Client: The target is a NIPSNAP domain-containing protein.

Target sequence: MVTCVIHYRVDADKLAEFEQYAKLWISLVNKFGGQHQGYFLPSEGDNNLAIAMFTFASLAKYEEYRNASFADEDCQAAFEYAKQTKCIQSYRRSFMRPVFGE

Starting antibody Fv: VH: QVQLVESGGGVVRPGRSLRLSCAASGFTFSSYFFNWVRQAPGKGLEWVAYIAHNGVLKYYRDSVKGRFTISRDDSKNTLYLQMNSLRTEDTAVYYCARMFSLSIDKSGELVASTVWGLGTTVTVSS VL: DIVMTQSPLSLSVTPGEPASISCRSSQSLLKRPGNNLLDWYLQKPGHSPQLLIYLASYRNSGVPDRFSGSGSGTEYTLKISRVEAEDVGVYYCMQALELPRTFGQGTKLEIK

In silico complex, binder last:
């Protein structure tokens, strides 16, 4: 299993827009065989930091998801929303081995 | 038995309004994103509008912005298109649709799903 | 807006013979390597459109294997290896790269 961890730099004046973007992606990742573990938005501290985490069975399955998402009409709508609102300033992805409790 | 059924079409003069409805059945409407697509008589297909499942994200073709409003009422499983200031060039059959939604099934295969209504006719003429 | 141009606009085909429809886009539809965002629809007489091919070459579920799609970048082709009476209708290509979605003019296929 591999977990994609995304660190976003978000526009602090557009957190409401980013929250709408985040809500879309929970179901969108899951329909492509992912297991979304949530978005984490600023509460206290860094107003520009948001984090998302989701897990796939392998890097190969993550790659299948990414390629399909660029073709899917619903994922494209979410990408267009981010582009129009400019709520995301930058991001970076890390691919990590998850450890879960029992 | 996923089904979409449009209604509310008719004949109106330019400058008037119509409200189209799209009734959905056989699936969880509140989880789904929808389009309106139109086809003028003897012409090709033209995308009109899109709405996300949260009802907030909306997109329109330029020629209808400011005149048309896409909306949804999840309690009635119904998608709407409010068409104001109608023009003769808006004459068309109007479809509600999921056009090319993709997913990965339980076997790990990429699949497409698509659902179109039967269409409702709007005629704008003097 | 991306302009989609189909040719021919009309085909008359003898049953059992092959048919080929071309679609050209005003800009590349290649988003990622191997990811050509071009769909094909068939609208049978009196019916709403139905998806035939997505990602230029993937057949939608239930579409007979006599239909195949190919192409990359700005040029795409839909082929029917042996035309049947049920294939009559208007075929549209659509770019699935950006909003607004745009369609080709349509190609009417008839049986000779």
């Amino acid at each position: 299993m591999v977990t994609c961890v995304i660190h976003y730099r978000v526009d602090a004046d557009k957190l409401a827009e980013f929250e709408q973007y985040a809500k879309l992606w929970i179901s969108l990742v899951n329909k492509f065989g992912g297991q979304h573990q949530g978005y984490f938005l600023p509460s206290e501290g860094d107003n520009n930091l948001a984090i998302a985490m989701f897990t796939f069975a392998s890097l190969a399955k993550y790659e299948e998801y990414r390629n399909a998402s660029f073709a899917d009409e619903d994922c494209q709508a979410a990408f267009e929303y981010a582009k129009q609102t400019k709520c995301i300033q930058s991001y970076r992805r890390s691919f990590m081995r998850p450890v879960f409790g029992e | 038995q996923v089904q979409l059924v449009e209604s509310g079409g008719g004949v109106v003069r330019p400058g008037r309004s119509l409200r189209l409805s799209c009734a959905a059945s056989g699936f969880t409407f509140s989880s789904y994103f929808f389009n309106w697509v139109r086809q003028a008589p003897g012409k090709g297909l033209e995308w009109v509008a899109y709405i996300a499942h949260n009802g907030v994200l909306k997109y329109y073709r330029d020629s209808v912005k400011g005149r048309f409003t896409i909306s949804r009422d999840d309690s009635k499983n119904t998608l709407y298109l409010q068409m104001n200031s109608l023009r003769t060039e808006d004459t068309a059959v109007y479809y509600c649709a999921r056009m090319f939604s993709l997913s990965i099934d339980k076997s790990g295969e990429l699949v497409a799903s698509t659902v179109w209504g039967l269409g409702t006719t709007v005629t704008v003429s003097s | 807006d991306i302009v989609m141009t189909q040719s021919p606009l009309s085909l008359s085909v003898t049953p059992g013979e092959p048919a080929s429809i071309s679609c050209r886009s005003s800009q590349s539809l290649l988003k990622r390597p191997g990811n050509n965002l071009l769909d094909w629809y068939l609208q049978k007489p009196g019916h709403s459109p139905q998806l035939l091919i997505y990602l230029a070459s993937y057949r939608n579920s239930g579409v007979p294997d006599r239909f195949s799609g190919s192409g990359s970048g700005t040029e795409y082709t839909l082929k029917i290896s042996r035309v049947e009476a049920e294939d009559v209708g208007v075929y549209y290509c659509m770019q699935a790269l950006e909003l607004p979605r745009t369609f080709g003019q349509g190609t009417k296929l008839e049986i000779k």

Consultant: The structures and binding effects I describe are computed predictions that only experiments could confirm.

Client: Numbering each chain sequentially, with H: for heavy, L: for light and no prefix for the target, which way does L:L37F shift affinity?

Consultant: Downward; predicted affinity drops sharply. L:Leu37 in CDR-L1 rests against Ala71, and phenylalanine reaches Phe70 as well. Some heavy-chain contacts appear, but H:Tyr50 loses its hydrogen bond to Asp74, H:Tyr59 loses its bond to the Ala77 backbone, and H:Leu57 leaves Leu24. The larger ring may shift how the whole antibody sits. The starting design remains the parent.

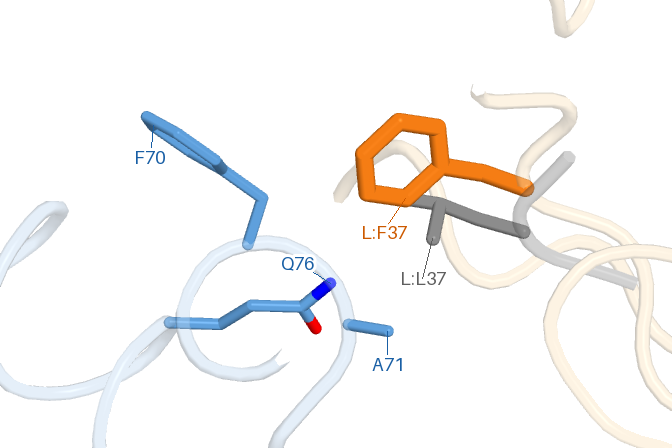
L:L37F beside Phe70, Ala71 and Gln76, with the old side chain gray, the new one orange and target residues blue. Only one of the repeated predictions is pictured each time, with dashes for its possible hydrogen bonds; the discussion ignores those that don't recur across predictions.

Client: I'm thinking about H:S107D. Is it worth it?

Consultant: Not for binding; no real change is expected. Neither serine nor aspartate at this CDR-H3 position holds a lasting contact with the target, so the added charge apparently has no partner. The parent stays.

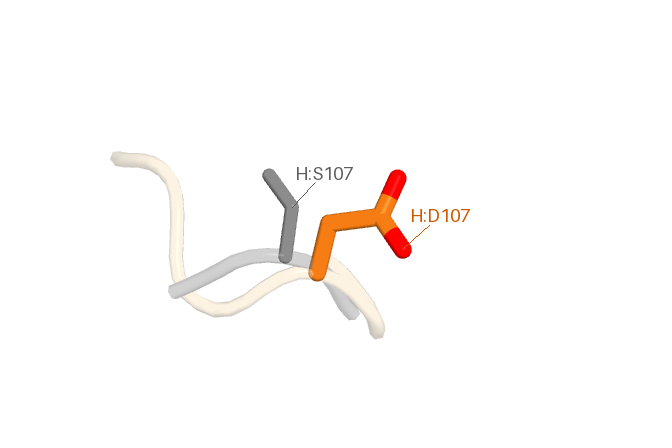
H:S107D, with no target residue near enough to draw.

Client: Do H:F33Y, H:Y50M and H:L102M together make the binder stickier?

Consultant: No, it is predicted to be less sticky, so none carries forward. H:Tyr50 hydrogen-bonds to Asp74 and lies against Ala77, whereas methionine lacks the hydroxyl and only grazes the target. H:Tyr33 trades Leu24 for Ala77. H:Met102 keeps the backbone bonds to Lys31 and Asp72 but touches Ala68 instead of Ala71. Light-chain bonds to Asn67 also disappear. Losing the Asp74 bond is a plausible cost, though the edits cannot be separated here.

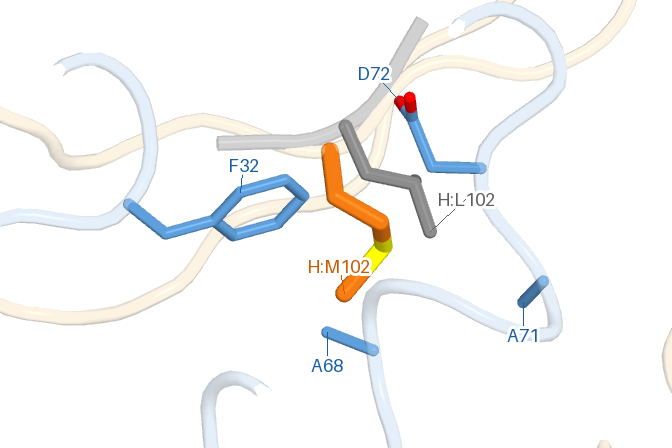
H:L102M with target residues Phe32, Ala68, Ala71 and Asp72.

Client: H:F33G: keep or toss, binding-wise?

Consultant: Keep; predicted binding improves. H:Phe33 in CDR-H1 presses its ring against Leu24 and Asp74. Glycine gives up that packing, and its backbone hydrogen-bonds to Asp74. H:Phe100 also gains contact with Ala71 and a backbone-to-backbone bond with Glu73, although H:Ser101 loses its bond to Lys31 and H:Leu102 sheds some packing. Removing the ring probably lets the acidic Asp74 reach a polar partner that suits it better. This variant becomes the parent.

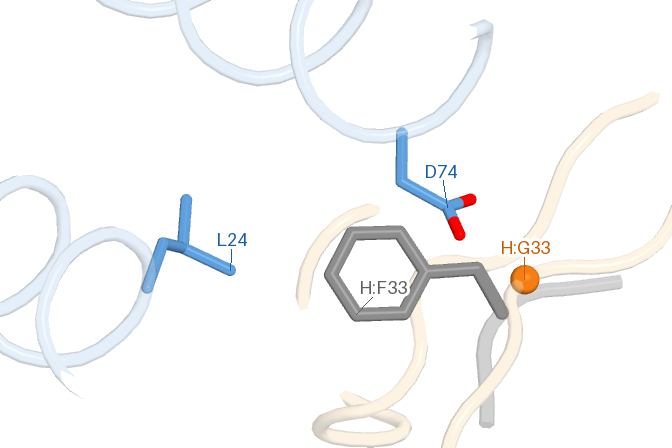
H:F33G with target residues Leu24 and Asp74.

Client: Predict the direction in which H:L57V, H:I104L and L:N35L shift affinity.

Consultant: Upward; affinity is predicted to rise. L:Asn35 only brushes Asn67 and Phe70 in the parent, while leucine settles against Phe70, a natural match for a nonpolar side chain. The shorter H:Val57 keeps Tyr81 and lets go of Ala77. H:Leu104 stays on Phe32 but lacks isoleucine's backbone bond with Lys31. The Phe70 packing may explain the gain, but the credit belongs to the set, and all three edits enter the parent.

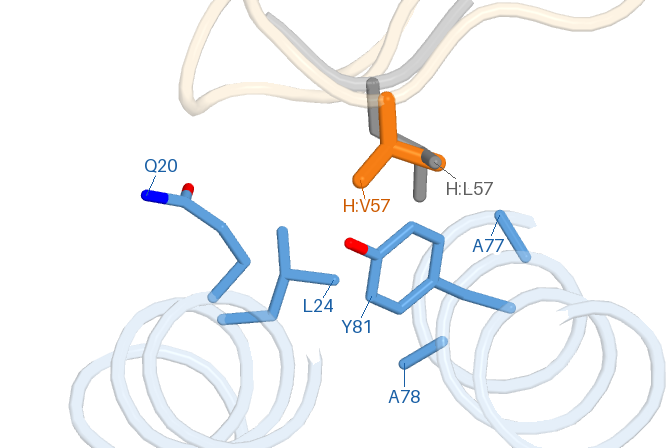
H:L57V with target residues Gln20, Leu24, Ala77, Ala78 and Tyr81.

Client: Would H:A52I, H:M99L and L:R32A be worth making together?

Consultant: Probably not; binding is predicted to fall. H:Ala52 hardly reaches Leu24, while isoleucine presses on Leu24, Ala77 and Ala78. H:Leu99 preserves the backbone bond to Glu73. L:Ala32 gives up arginine's salt bridge to Glu63, its hydrogen bond to Asn67 and most of its Phe70 contact. Either crowding or lost polar contacts could be responsible, and this variant alone cannot tell us. The parent is unchanged.

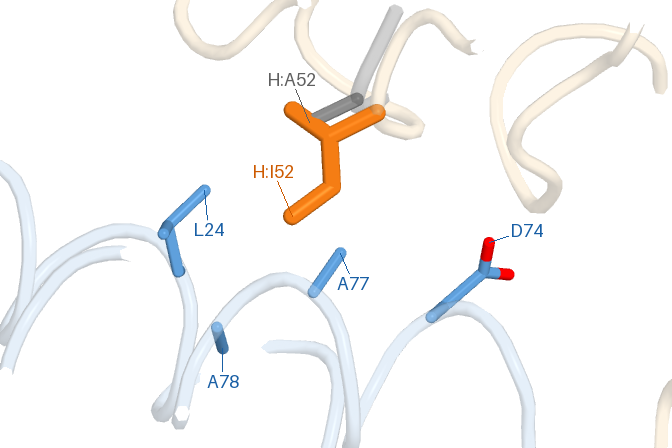
H:A52I with target residues Leu24, Asp74, Ala77 and Ala78.

Client: Does combining H:G33N, H:A52Y and H:V57M make it stickier?

Consultant: No, far less sticky by prediction. Each side chain grows. H:Asn33 bonds to Asp74 in place of glycine's backbone, H:Tyr52 lies against Leu24 and Asp74, and H:Met57 adds Leu24 and Ala77 to its Tyr81 contact. Meanwhile, H:His53 loses its hold on Leu24, Ser27 and Leu28. The combined bulk may push that part of CDR-H2 off the helix, and we stay with the parent.

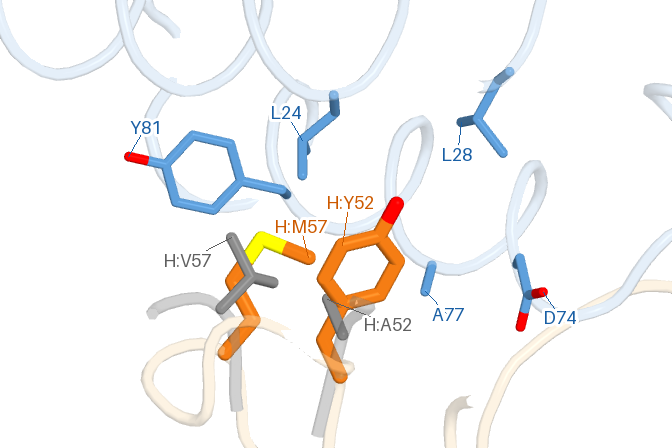
H:V57M and H:A52Y with target residues Leu24, Leu28, Asp74, Ala77 and Tyr81.

Client: H:S31D, H:H53F and L:R32A: keep or toss?

Consultant: Either; modelled binding is about the same, so the parent stands. H:Asp31 skims Asp74, as serine does. H:Phe53 cannot make histidine's hydrogen bonds to Ser27 and the Leu24 backbone, but it packs against Leu24, Ser27, Leu28 and Asp74. L:Ala32 loses arginine's polar contacts and retains Phe70. Packing may compensate for the lost bonds, or the edits may offset one another.

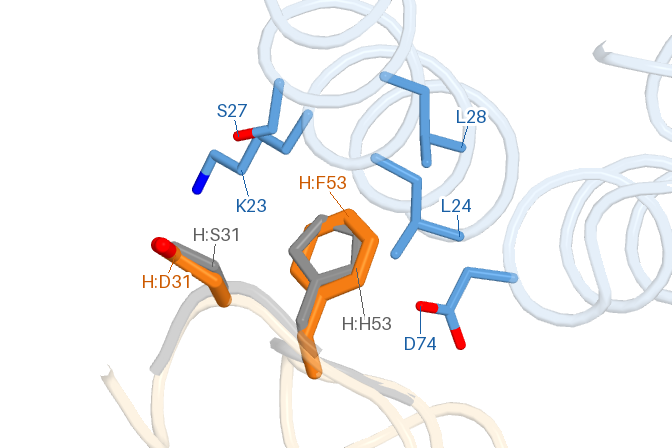
H:H53F and H:S31D with target residues Lys23, Leu24, Ser27, Leu28 and Asp74.

Client: Which way does affinity move with H:N35Y, H:Y50W and H:L102Y?

Consultant: Downward; the computed drop is large, and the edits are left behind. H:Tyr35 replaces asparagine's hydrogen bond to Glu73 with packing. H:Trp50 bonds to Glu73 instead of Asp74. H:Tyr102 still meets Phe32 and Ala68 but loses the backbone bonds to Lys31 and Asp72. Despite new CDR-H1 contacts with Lys31, CDR-H2 loses bonds to Gln20 and Ala77. Together, these larger aromatics seem to disrupt the polar network.

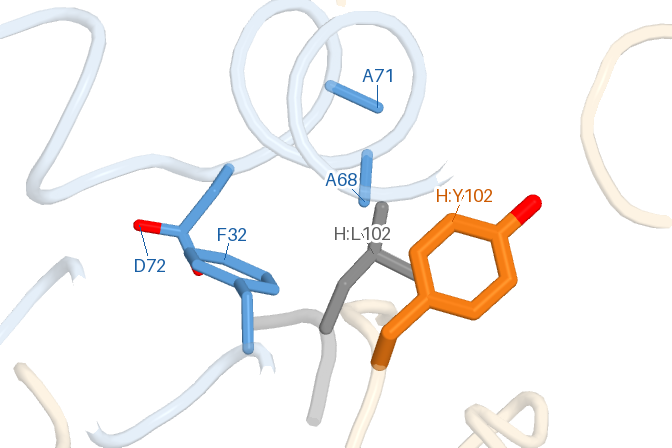
H:L102Y with target residues Phe32, Ala68, Ala71 and Asp72.

Client: I'm considering H:L110I. Worth it?

Consultant: Not for binding, which is expected to stay level. H:Leu110 in CDR-H3 touches Phe32 and Ala68, while isoleucine, branching nearer the backbone, keeps only Phe32. That suggests this Ala68 contact contributes little. The parent keeps leucine.

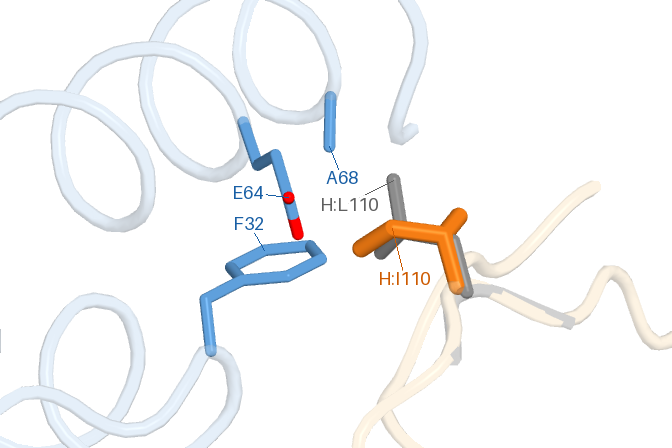
H:L110I with target residues Phe32, Glu64 and Ala68.

Client: Is the binder stickier with H:G33T, H:V56A and H:Y59K?

Consultant: No, the prediction is less sticky. H:Tyr59 lies along Ala77, Glu80 and Gln84 and hydrogen-bonds to the backbone of Ala77 and Tyr81. Lysine narrows this to Glu80, with a salt bridge. H:Thr33 keeps the backbone bond to Asp74 and adds one from its side chain, while H:Ala56 meets Tyr81 instead of skimming Gln20. Elsewhere, H:Tyr50 loses its Asp74 bond and H:His53 its Ser27 bond. A salt bridge may be a poor exchange for tyrosine's broad contact, but the other edits could share the blame. The parent holds.

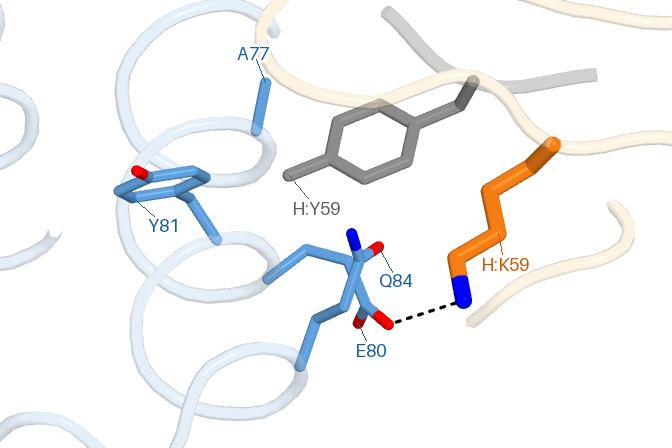
H:Y59K with target residues Ala77, Glu80, Tyr81 and Gln84.

Client: H:A52I on its own: keep or toss?

Consultant: Toss; predicted binding worsens. Isoleucine again reaches Leu24, Ala77 and Ala78, where alanine only grazes Leu24, and H:Asn54 again loses contact with Leu24. The space between these helices may be too tight for a branched side chain, despite the extra contacts. This edit could therefore account for the earlier decline alongside H:M99L and L:R32A.

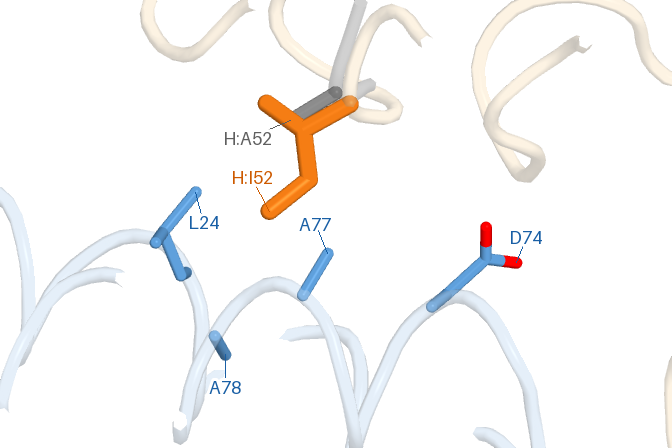
H:A52I as a single edit, with target residues Leu24, Asp74, Ala77 and Ala78.

Client: In which direction does L:R32A alone shift affinity?

Consultant: Neither; predicted affinity is essentially unchanged. Alanine keeps contact with Phe70 while losing the Glu63 salt bridge and Asn67 hydrogen bond. Arginine also sits near the positively charged Arg66, so relief from repulsion may balance those losses. The parent retains arginine.

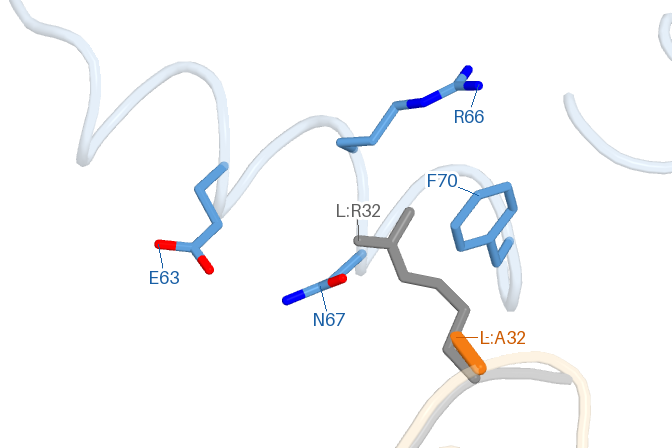
L:R32A with target residues Glu63, Arg66, Asn67 and Phe70.

Client: What about L:R101N? Is that worthwhile?

Consultant: Probably not; weaker binding is predicted. L:Arg101 in CDR-L3 hydrogen-bonds to Gln76, which asparagine scarcely touches. Although polar, asparagine is probably too short to span the gap. H:His53 also loses contact with Leu28. Arginine stays in the parent.

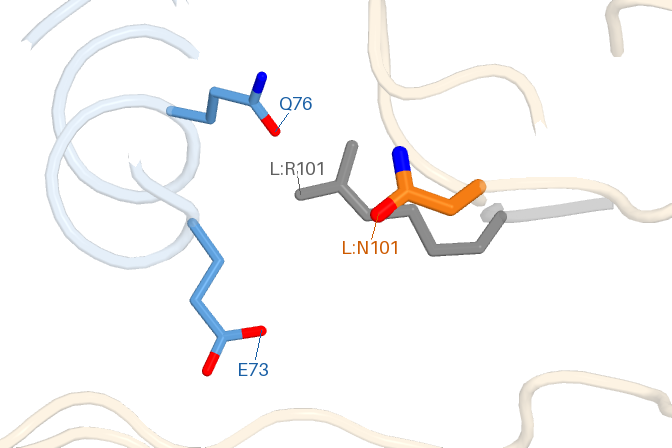
L:R101N with target residues Glu73 and Gln76.

Client: Do H:G33H, H:V57E and H:M99Y make it stickier?

Consultant: No, it is expected to be far less sticky, and the parent stays. In the parent, H:Gly33 and H:Met99 bond through their backbones to Asp74 and Glu73, and H:Val57 rests on Tyr81. The variant cannot be placed reliably on the target, so there are no new contacts to explain the result. Crowding by the rings, or an added negative charge near an acidic helix, is only a guess.

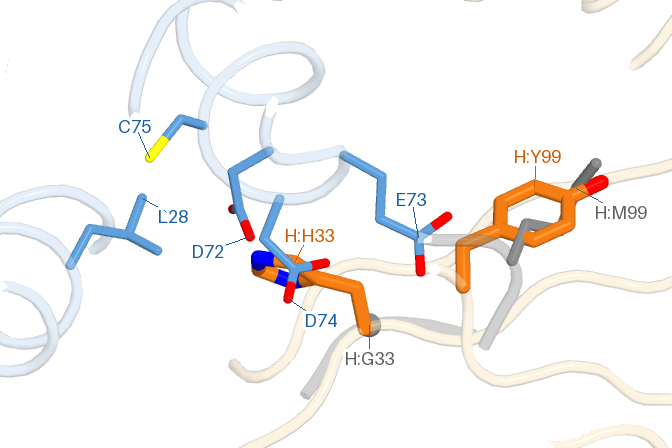
H:G33H and H:M99Y laid onto the parent's pose, with target residues Leu28, Asp72, Glu73, Asp74 and Cys75.

Client: Which design comes out best overall?

Consultant: The one carrying H:F33G, H:L57V, H:I104L and L:N35L. Its predicted binding is far better than the starting design's, and its interface is modelled with confidence.

Final sequence: VH: QVQLVESGGGVVRPGRSLRLSCAASGFTFSSYGFNWVRQAPGKGLEWVAYIAHNGVVKYYRDSVKGRFTISRDDSKNTLYLQMNSLRTEDTAVYYCARMFSLSLDKSGELVASTVWGLGTTVTVSS VL: DIVMTQSPLSLSVTPGEPASISCRSSQSLLKRPGLNLLDWYLQKPGHSPQLLIYLASYRNSGVPDRFSGSGSGTEYTLKISRVEAEDVGVYYCMQALELPRTFGQGTKLEIK

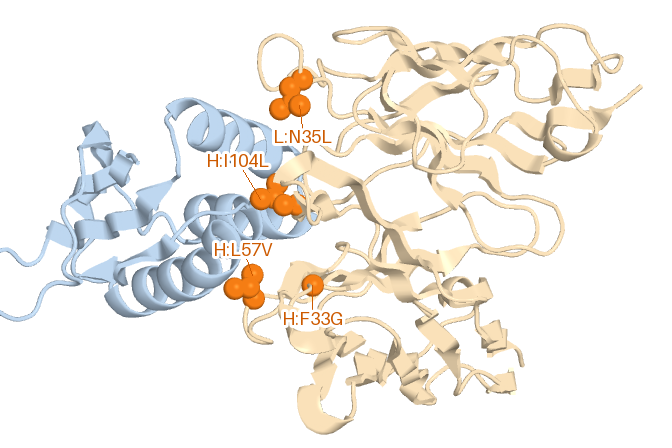
The whole final complex, with the target pale blue, the binder pale orange and side chains that differ from the start as orange spheres.

Client: What does this target want from a binder?

Consultant: The predictions favor close hydrogen bonding around Glu73, Asp74 and Gln76. H:Asn35 and the backbones of H:Met99 and H:Phe100 meet Glu73. The H:Gly33 backbone and H:Tyr50 meet Asp74, and the long L:Arg101 reaches Gln76. Single edits support keeping H:Gly33 and H:Ala52 small and preserving that arginine's reach.

Around this polar center, they favor moderately sized nonpolar side chains: H:Val57 on Tyr81, H:Leu102, H:Leu104 and H:Leu110 on Phe32, L:Leu35 on Phe70, and L:Leu37 on Ala71. H:His53 supplies a ring against Leu24 and Leu28, and H:Tyr59 another along Ala77 to Gln84. Many of these preferences rest on combined edits and are less certain. H:S107D, H:L110I and L:R32A appear tolerated without benefit.

The main thing to avoid is added bulk at H:Gly33, H:Ala52 or L:Leu37, along with combinations that disturb the bonds to Glu73 and Asp74. On this target, larger side chains often add contacts while predicted binding falls.